# Changing a nanobody's interface with a PilT protein-like protein

The target, a PilT protein-like protein from Methanospirillum: MYLLDTNILLELLLQREHASVVIQILQAPDINCSISDFSFHSIGLFLFNKNKKDLYLRFAKDMFKPGGLRILSLLPEYLPELARASDSYGLDFDDAYQYALAKSQNLTLLSYDNDFNKTPEKRVTPEDILDSS

The starting nanobody (VHH): QVKLEESGGGLVQAGGSLRLSCAASGSTSSIISMGWFRQAPGKEREFVADIGLKRGSPYYADSVKGRFTIYRDNYKNTVYLQMNSLKPEDTAVYYCNARVKNSPGPYWGQGTQVTVSS

Predicted starting complex, target first:
């Protein structure tokens, strides 16, 4: 199971360079993906600020159907891990939140951000998942 | 089911060089990236370098940029860390680790000691 970093979905929603690979990940029936409540909120703030409320509502409707994305939250009991990861790996709050959530739920972090390679768990990219090896 | 074995550590004078090796065995085709962490006495493990086995550029901690070079030999399922211009503060146990596809946790080697004398 994978936890998507915020920027993975922004690749699709903003039709950026990696949009087609992200679509393949989201459409693959054997790949189970989640996002954090933090990422879901951040996407909402971004789209509302761009006067794209309808896109956010469609994103929510299309992505959280049965068999789609799930939204996960970091429970307060795991906040010490967020703080430790920030101190130990130099992650900002946003990245440390994603790291701590992934660790607490035994998820693989999906991201293009090399800063997560400073952690022992590292991260994988969409391309890494789609390689048939 | 991935096993990592480090080698190449030792004692070296400041300014000297060492090359560490990490050989992977087991389900090696599923390894995404490999890298190095180090742990000095009384400190937490810290990141040193990482490299993707199929794609991706090497990535380094600021403290070692320009002195250390990570590279891979995919035929041998081995990554190397060339350490040049060594300083006493580089003294640590160096651990190889790997990111495996479809596994959330990292795989660790047993470590190899590097000691840099002044």
């Amino acid at each position: 199971m994978y936890l998507l970093d915020t920027n993975i979905l922004l690749e699709l929603l903003l039709q950026r360079e990696h949009a087609s690979v992200v679509i393949q990940i989201l459409q693959a029936p054997d790949i189970n993906c989640s996002i954090s409540d933090f990422s879901f909120h951040s996407i909402g703030l971004f789209l509302f600020n761009k006067n794209k409320k309808d896109l956010y509502l469609r994103f929510a409707k299309d992505m959280f159907k049965p068999g789609g994305l799930r939204i996960l939250s970091l429970l307060p009991e795991y906040l010490p891990e967020l703080a430790r990861a920030s101190d130990s790996y130099g992650l900002d709050f946003d990245d440390a939140y994603q790291y701590a959530l992934a660790k607490s739920q035994n998820l693989t972090l999906l991201s293009y951000d090399n800063d997560f390679n400073k952690t022992p768990e590292k991260r994988v990219t969409p391309e890494d998942i789609l390689d048939s090896s | 089911q991935v096993k990592l074995e480090e080698s190449g550590g030792g004692l070296v004078q400041a300014g000297g060089s060492l090359r560490l090796s990490c050989a992977a065995s087991g389900s090696t085709s599923s390894i995404i990236s490999m890298g190095w962490f180090r742990q000095a006495p009384g400190k937490e493990r810290e990141f040193v370098a990482d490299i993707g086995l199929k794609r991706g550029s090497p990535y380094y901690a600021d403290s070692v940029k320009g002195r250390f070079t990570i590279y891979r030999d995919n035929y041998k399922n081995t990554v190397y860390l060339q350490m040049n211009s060594l300083k006493p503060e580089d003294t640590a146990v160096y651990y190889c680790n790997a990111r495996v596809k479809n596994s959330p946790g990292p795989y660790w080697g047993q470590g190899t000691q590097v000691t840099v004398s002044s």

The site centers on the target's Thr119–Thr125 loop and its flanking helices, one carrying Asn117 and Lys118, the other the acidic Glu127, Asp128 and Asp131. Numbering is sequential along each chain, and residues belong to the nanobody unless assigned to the target. All binding outcomes are computed from predicted structures; nothing is measured.

## Round 1: p.Ile32Tyr + p.Lys54Asn

These substitutions greatly reduce predicted affinity. In the starting design, Ile32 in CDR1 rests against target Val124 and Asp128, while Lys54 in CDR2 hydrogen-bonds to target Ser133. The variant cannot be placed reliably. Tyrosine may be too bulky, but the two effects cannot be separated.

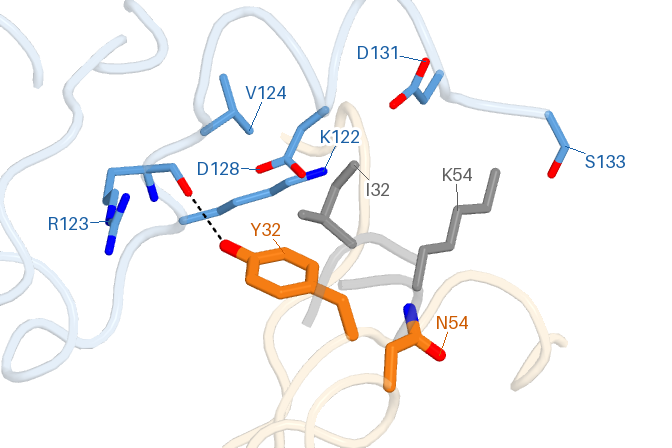
The p.Ile32Tyr + p.Lys54Asn changes, old side chains gray and new orange, with target residues including Val124, Asp128 and Ser133 in blue. Dashes in these pictures mark polar contacts in a single prediction; the discussion ignores those that don't recur across predictions.

## Round 2: p.Gly52Arg + p.Lys101Val

In this variant, predicted recognition improves over the starting design. Where glycine makes no stable contact, Arg52 in CDR2 forms a salt bridge with target Asp128 and lies against target Arg123 despite their like charges. In CDR3, Val101 trades lysine's hydrogen bonds to the target backbone for packing against target Asp128, Ile129 and Ser132. Either change could supply the gain, and both carry forward.

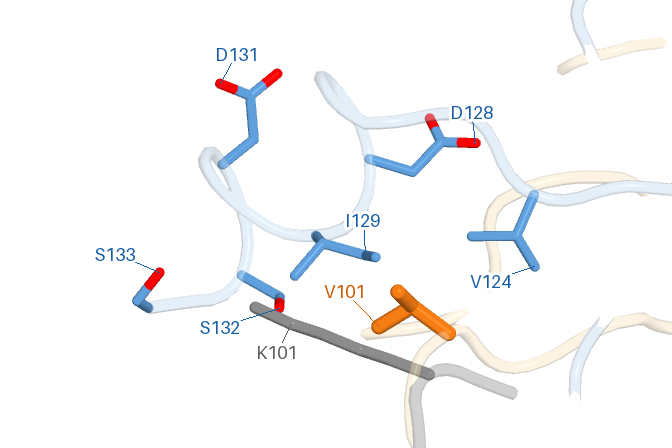
The p.Lys101Val change with target Asp128, Ile129 and Ser132.

## Round 3: p.Asn97His + p.Ser103Asp

This CDR3 pair is strongly unfavorable for predicted binding. In the best design so far, Asn97 hydrogen-bonds to target Lys122 and the backbone of target Pro120, while Ser103 grazes target Thr108. A histidine ring may not reproduce the amide's geometry, although no dependable complex emerges to show this. Neither change is kept.

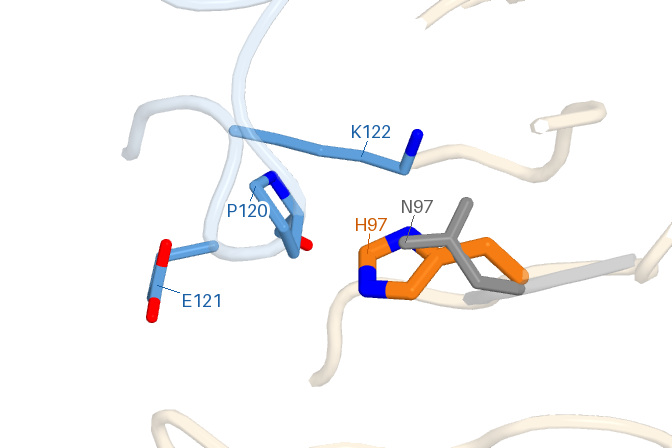
The p.Asn97His change laid onto the earlier pose, with target Pro120, Glu121 and Lys122.

## Round 4: p.Lys54Arg + p.Ser103Asp

The computed verdict on this variant is strongly detrimental. Lys54 only brushes target Asp131, as Ser103 does target Thr108, yet the variant's binding mode is uncertain. Such marginal contacts do not explain the loss. The round 2 design stands.

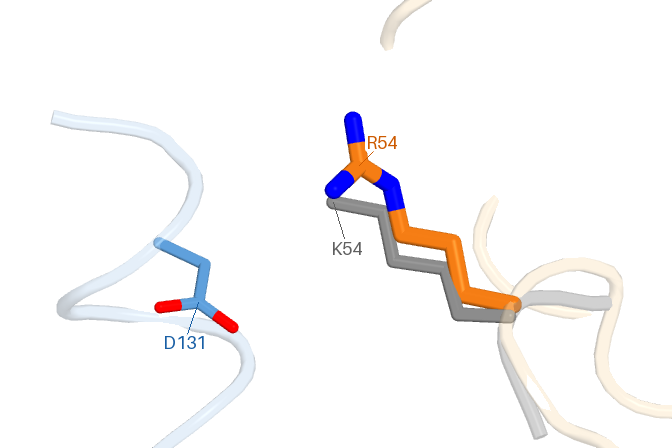
The p.Lys54Arg change with target Asp131.

## Round 5: p.Ile32Val + p.Arg99Lys

These substitutions sharply reduce predicted affinity and are set aside. The smaller Val32 keeps target Asp128 but loses target Val124. In CDR3, Arg99 hydrogen-bonds to the target's Thr108 and Glu121 backbone, whereas Lys99 engages the target backbone at Asn117 and Thr119. Target Lys122 gains hydrogen bonds to the CDR3 backbone and loses its salt bridge with Asp50, a rearrangement that may account for the cost.

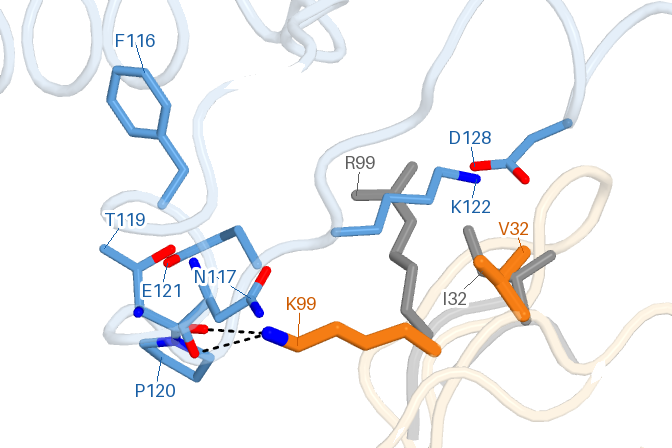
The p.Ile32Val + p.Arg99Lys changes with target Asn117, Thr119, Lys122 and Asp128.

## Round 6: p.Ala98Leu + p.Pro106Phe

Predicted recognition is far poorer than in the best design so far. Ala98 skims target Lys122, and Pro106 sits against target Pro120 and Glu121. Added bulk and the loss of proline's rigidity may reshape CDR3, but the new contacts cannot be assigned. Both changes are dropped.

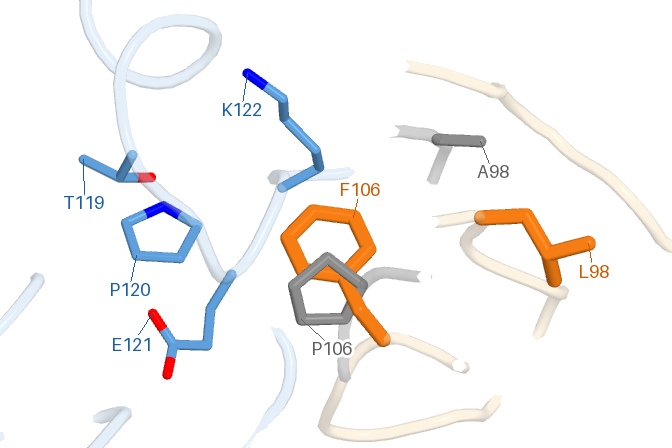
The p.Ala98Leu + p.Pro106Phe changes with target Pro120, Glu121 and Lys122.

## Round 7: p.Ile32Val + p.Asp50Ser

This pair is highly unfavorable for modelled binding and is discarded. Ile32 contacts target Val124 and Asp128, while Asp50 in CDR2 touches target Asn117 and forms a salt bridge with target Lys122. Neutral serine cannot supply that charge pairing, a plausible cost, though the variant yields no trustworthy pose and valine may contribute.

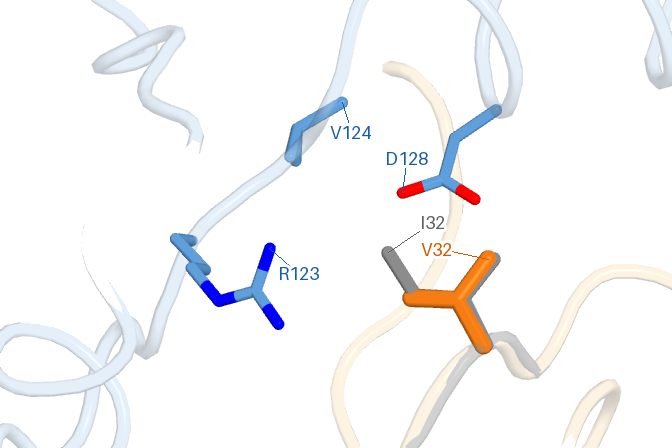
The p.Ile32Val change laid onto the earlier pose, with target Arg123, Val124 and Asp128.

## Round 8: p.Met34Gln + p.Tyr59Trp

The prediction rates this variant detrimental. Position 34 in CDR1 scarcely reaches target Lys122 with either side chain. Tyr59 in CDR2 covers target Asn114, Asn117 and Lys118 and hydrogen-bonds to target Asp115; tryptophan retains only the first contact. Framework Phe47 also loses target Asn117, suggesting that the larger ring fits this helix less well. Neither change is retained.

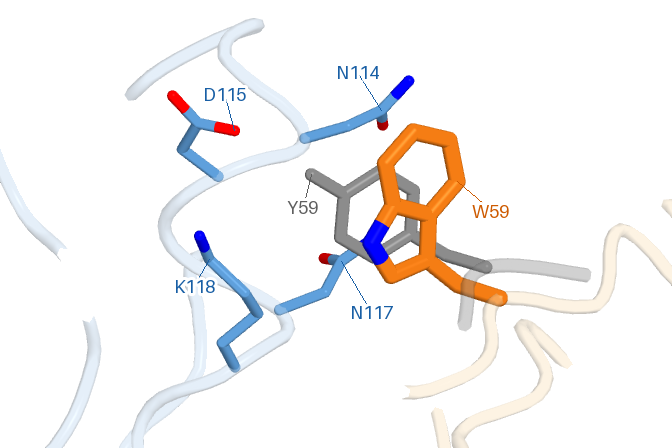
The p.Tyr59Trp change with target Asn114, Asp115, Asn117 and Lys118.

## Round 9: p.Ile32Phe + p.Arg52Asp

These substitutions greatly lower expected affinity and are not adopted. Ile32 and Arg52 both meet target Asp128, the latter through a salt bridge. The new arrangement is unresolved, but aspartate could turn attraction into repulsion, and phenylalanine could crowd the same patch.

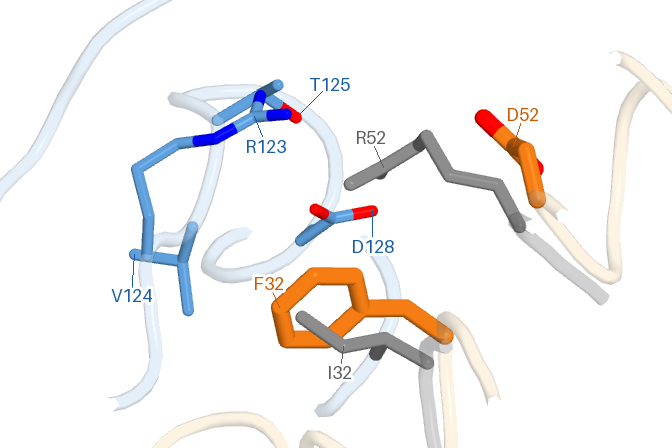
The p.Ile32Phe + p.Arg52Asp changes with target Arg123, Val124 and Asp128.

## Round 10: p.Ile32Trp + p.Arg52Tyr

Modelled recognition is much poorer than in the best design so far, which stays in place. Tyrosine cannot replace arginine's salt bridge to target Asp128, and tryptophan needs more room than isoleucine beside target Val124. Without a reliable complex, both explanations remain inferences.

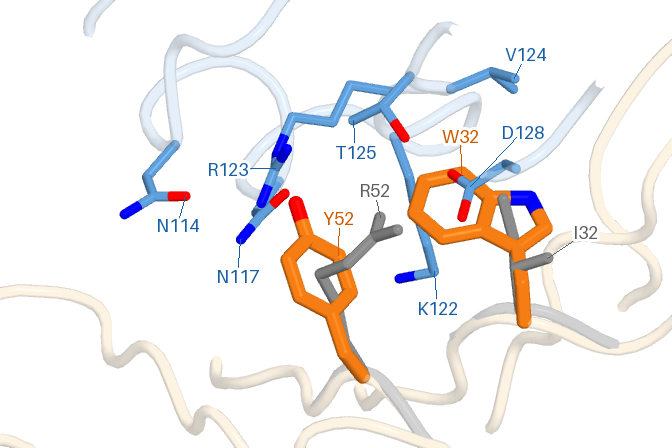
The p.Ile32Trp + p.Arg52Tyr changes laid onto the earlier pose, with target Arg123, Val124 and Asp128.

## Round 11: p.Val101Leu + p.Ser103Asn

This pair is strongly unfavorable for predicted binding. Leu101 keeps target Asp128 and Ile129 but exchanges target Ser132 for Val124. Asn103 gives up serine's faint contact with target Thr108, and Arg52 no longer rests on target Arg123. The longer leucine may disturb nearby packing, though these shifts hardly explain so large a loss. Both changes are dropped.

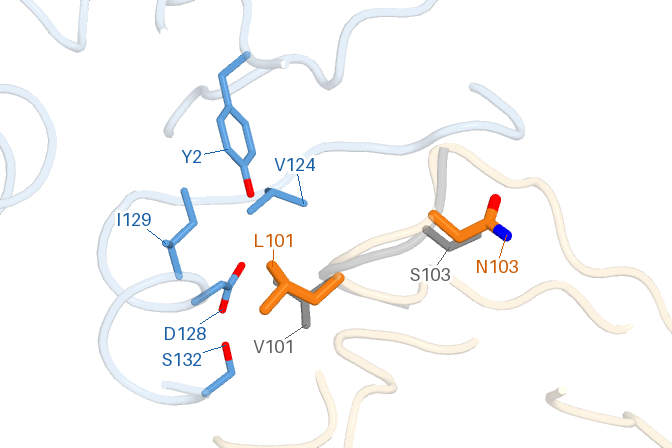
The p.Val101Leu + p.Ser103Asn changes with target Val124, Asp128, Ile129 and Ser132.

## Round 12: p.Ser33Asn + p.Val101Tyr

The computed verdict is strongly detrimental, and the pair is set aside. Ser33 in CDR1 grazes target Lys122, while Val101 nestles against the target's Asp128–Ser132 stretch of helix. Tyrosine may overfill that space, but the variant's placement is too uncertain to tell.

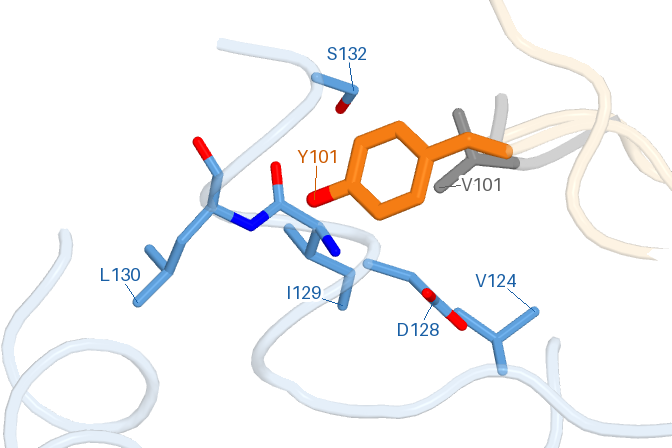
The p.Val101Tyr change laid onto the earlier pose, with target Asp128, Ile129 and Ser132.

## Round 13: p.Arg52Gln + p.Asn102Phe

These substitutions sharply reduce predicted affinity. Glutamine lacks the charge that pairs Arg52 with target Asp128, and phenylalanine adds bulk where Asn102 in CDR3 lightly meets target Tyr2 and Ser132. Either could matter, and no clear binding mode emerges. The round 2 design remains the best design so far.

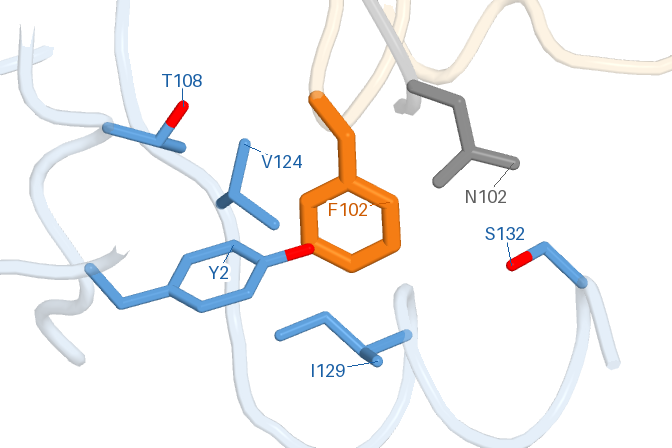
The p.Asn102Phe change laid onto the earlier pose, with target Tyr2, Ile129 and Ser132.

## Round 14: p.Lys54Arg + p.Arg99Ile

Predicted recognition improves over the best design so far, and both changes carry forward. Arg54 stays peripheral, brushing target Ser132 as well as Asp131. Ile99 gives up arginine's hydrogen bonds and lies against target Glu121 and Lys122. A nonpolar side chain may suit their aliphatic stems while removing positive charge near the target lysine. Because p.Lys54Arg also appears in round 4, the accompanying change evidently matters.

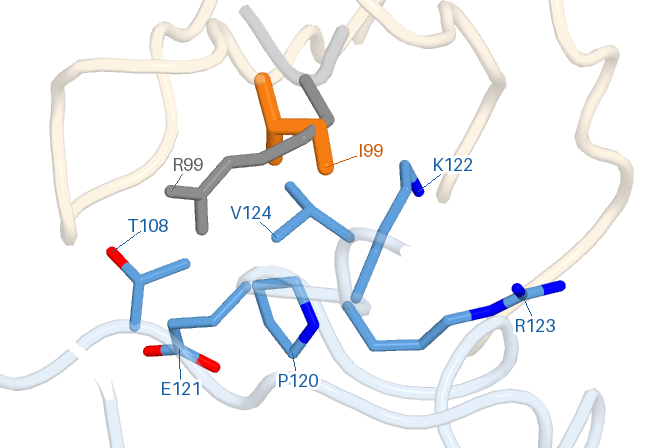
The p.Arg99Ile change with target Thr108, Glu121 and Lys122.

## Round 15: p.Ile32Val + p.Arg55Thr

This pair is favorable for predicted binding and is kept. Valine preserves isoleucine's contact with target Asp128. Arg55 in CDR2 has no lasting target contact by this stage, nor does threonine, while Asp50 gains packing against target Asn117. The contacts offer little explanation, but valine's acceptance here suggests that its partners drive the losses in rounds 5 and 7.

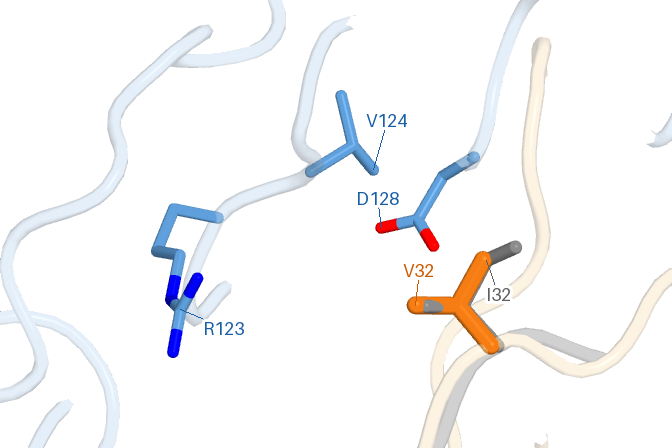
The p.Ile32Val change with target Arg123, Val124 and Asp128.

## Round 16: p.Ser33Ala + p.Ser103Glu

The prediction rates this variant beneficial, and both changes are kept. Like the serines they replace, Ala33 only grazes target Lys122, and Glu103 target Thr108. The benefit may be indirect: Val32 now reaches target Val124, Asp50 hydrogen-bonds to target Asn117, and Arg52 hydrogen-bonds to the backbone of target Arg123.

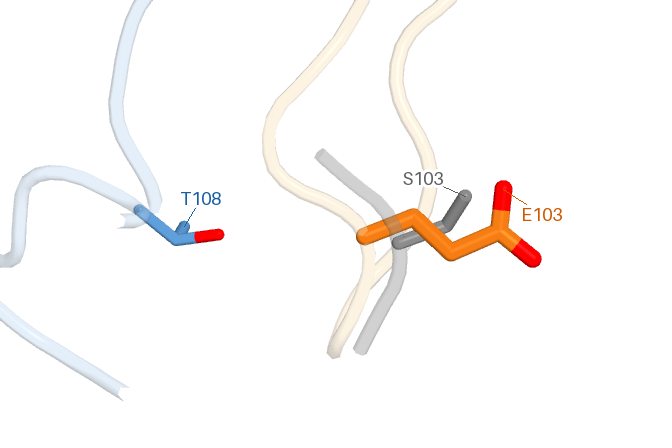
The p.Ser103Glu change with target Thr108.

## The resulting design

The round 16 design is the best overall, with far better predicted binding than the start. It carries p.Ile32Val + p.Ser33Ala + p.Gly52Arg + p.Lys54Arg + p.Arg55Thr + p.Arg99Ile + p.Lys101Val + p.Ser103Glu.

Its sequence: QVKLEESGGGLVQAGGSLRLSCAASGSTSSIVAMGWFRQAPGKEREFVADIRLRTGSPYYADSVKGRFTIYRDNYKNTVYLQMNSLKPEDTAVYYCNAIVVNEPGPYWGQGTQVTVSS

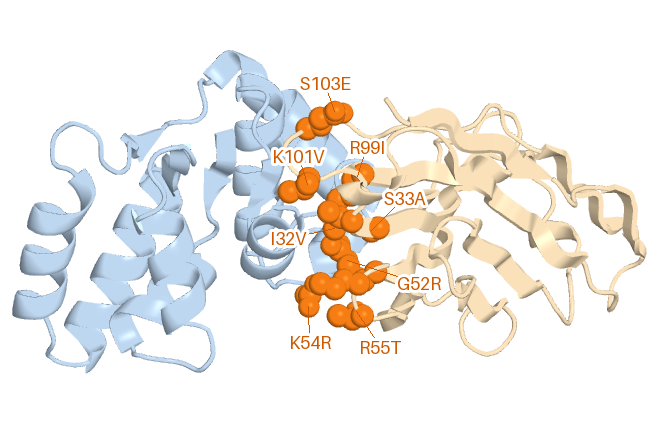
The final complex, target pale blue and nanobody pale orange, with side chains that differ from the start as orange spheres.

## What this target wants from a binder

Because changes come in pairs, individual preferences are inferred. The predictions favor complementary charges in CDR2: Asp50 for target Lys122, Arg52 for target Asp128, and Arg54, which forms salt bridges with target Asp128 and Asp131 in the final model. They also favor branched aliphatic side chains: Val32 against target Val124, Ile99 along target Glu121 and Lys122, and Val101 against target Ile129.

Unchanged residues carry much of the remaining interface. The rings of Phe37, Phe47, Tyr59, Pro106 and Trp108 cover the target between Asn114 and Glu121, and Asn97 hydrogen-bonds to its backbone. Ala33, Thr55 and Glu103 are accommodated at the margins.

The predictions disfavor variants with aromatics at 32, leucine or tyrosine at 101, lysine at 99, aspartate or asparagine at 103, larger residues at 59, 97 or 106, or loss of the charges at 50 and 52.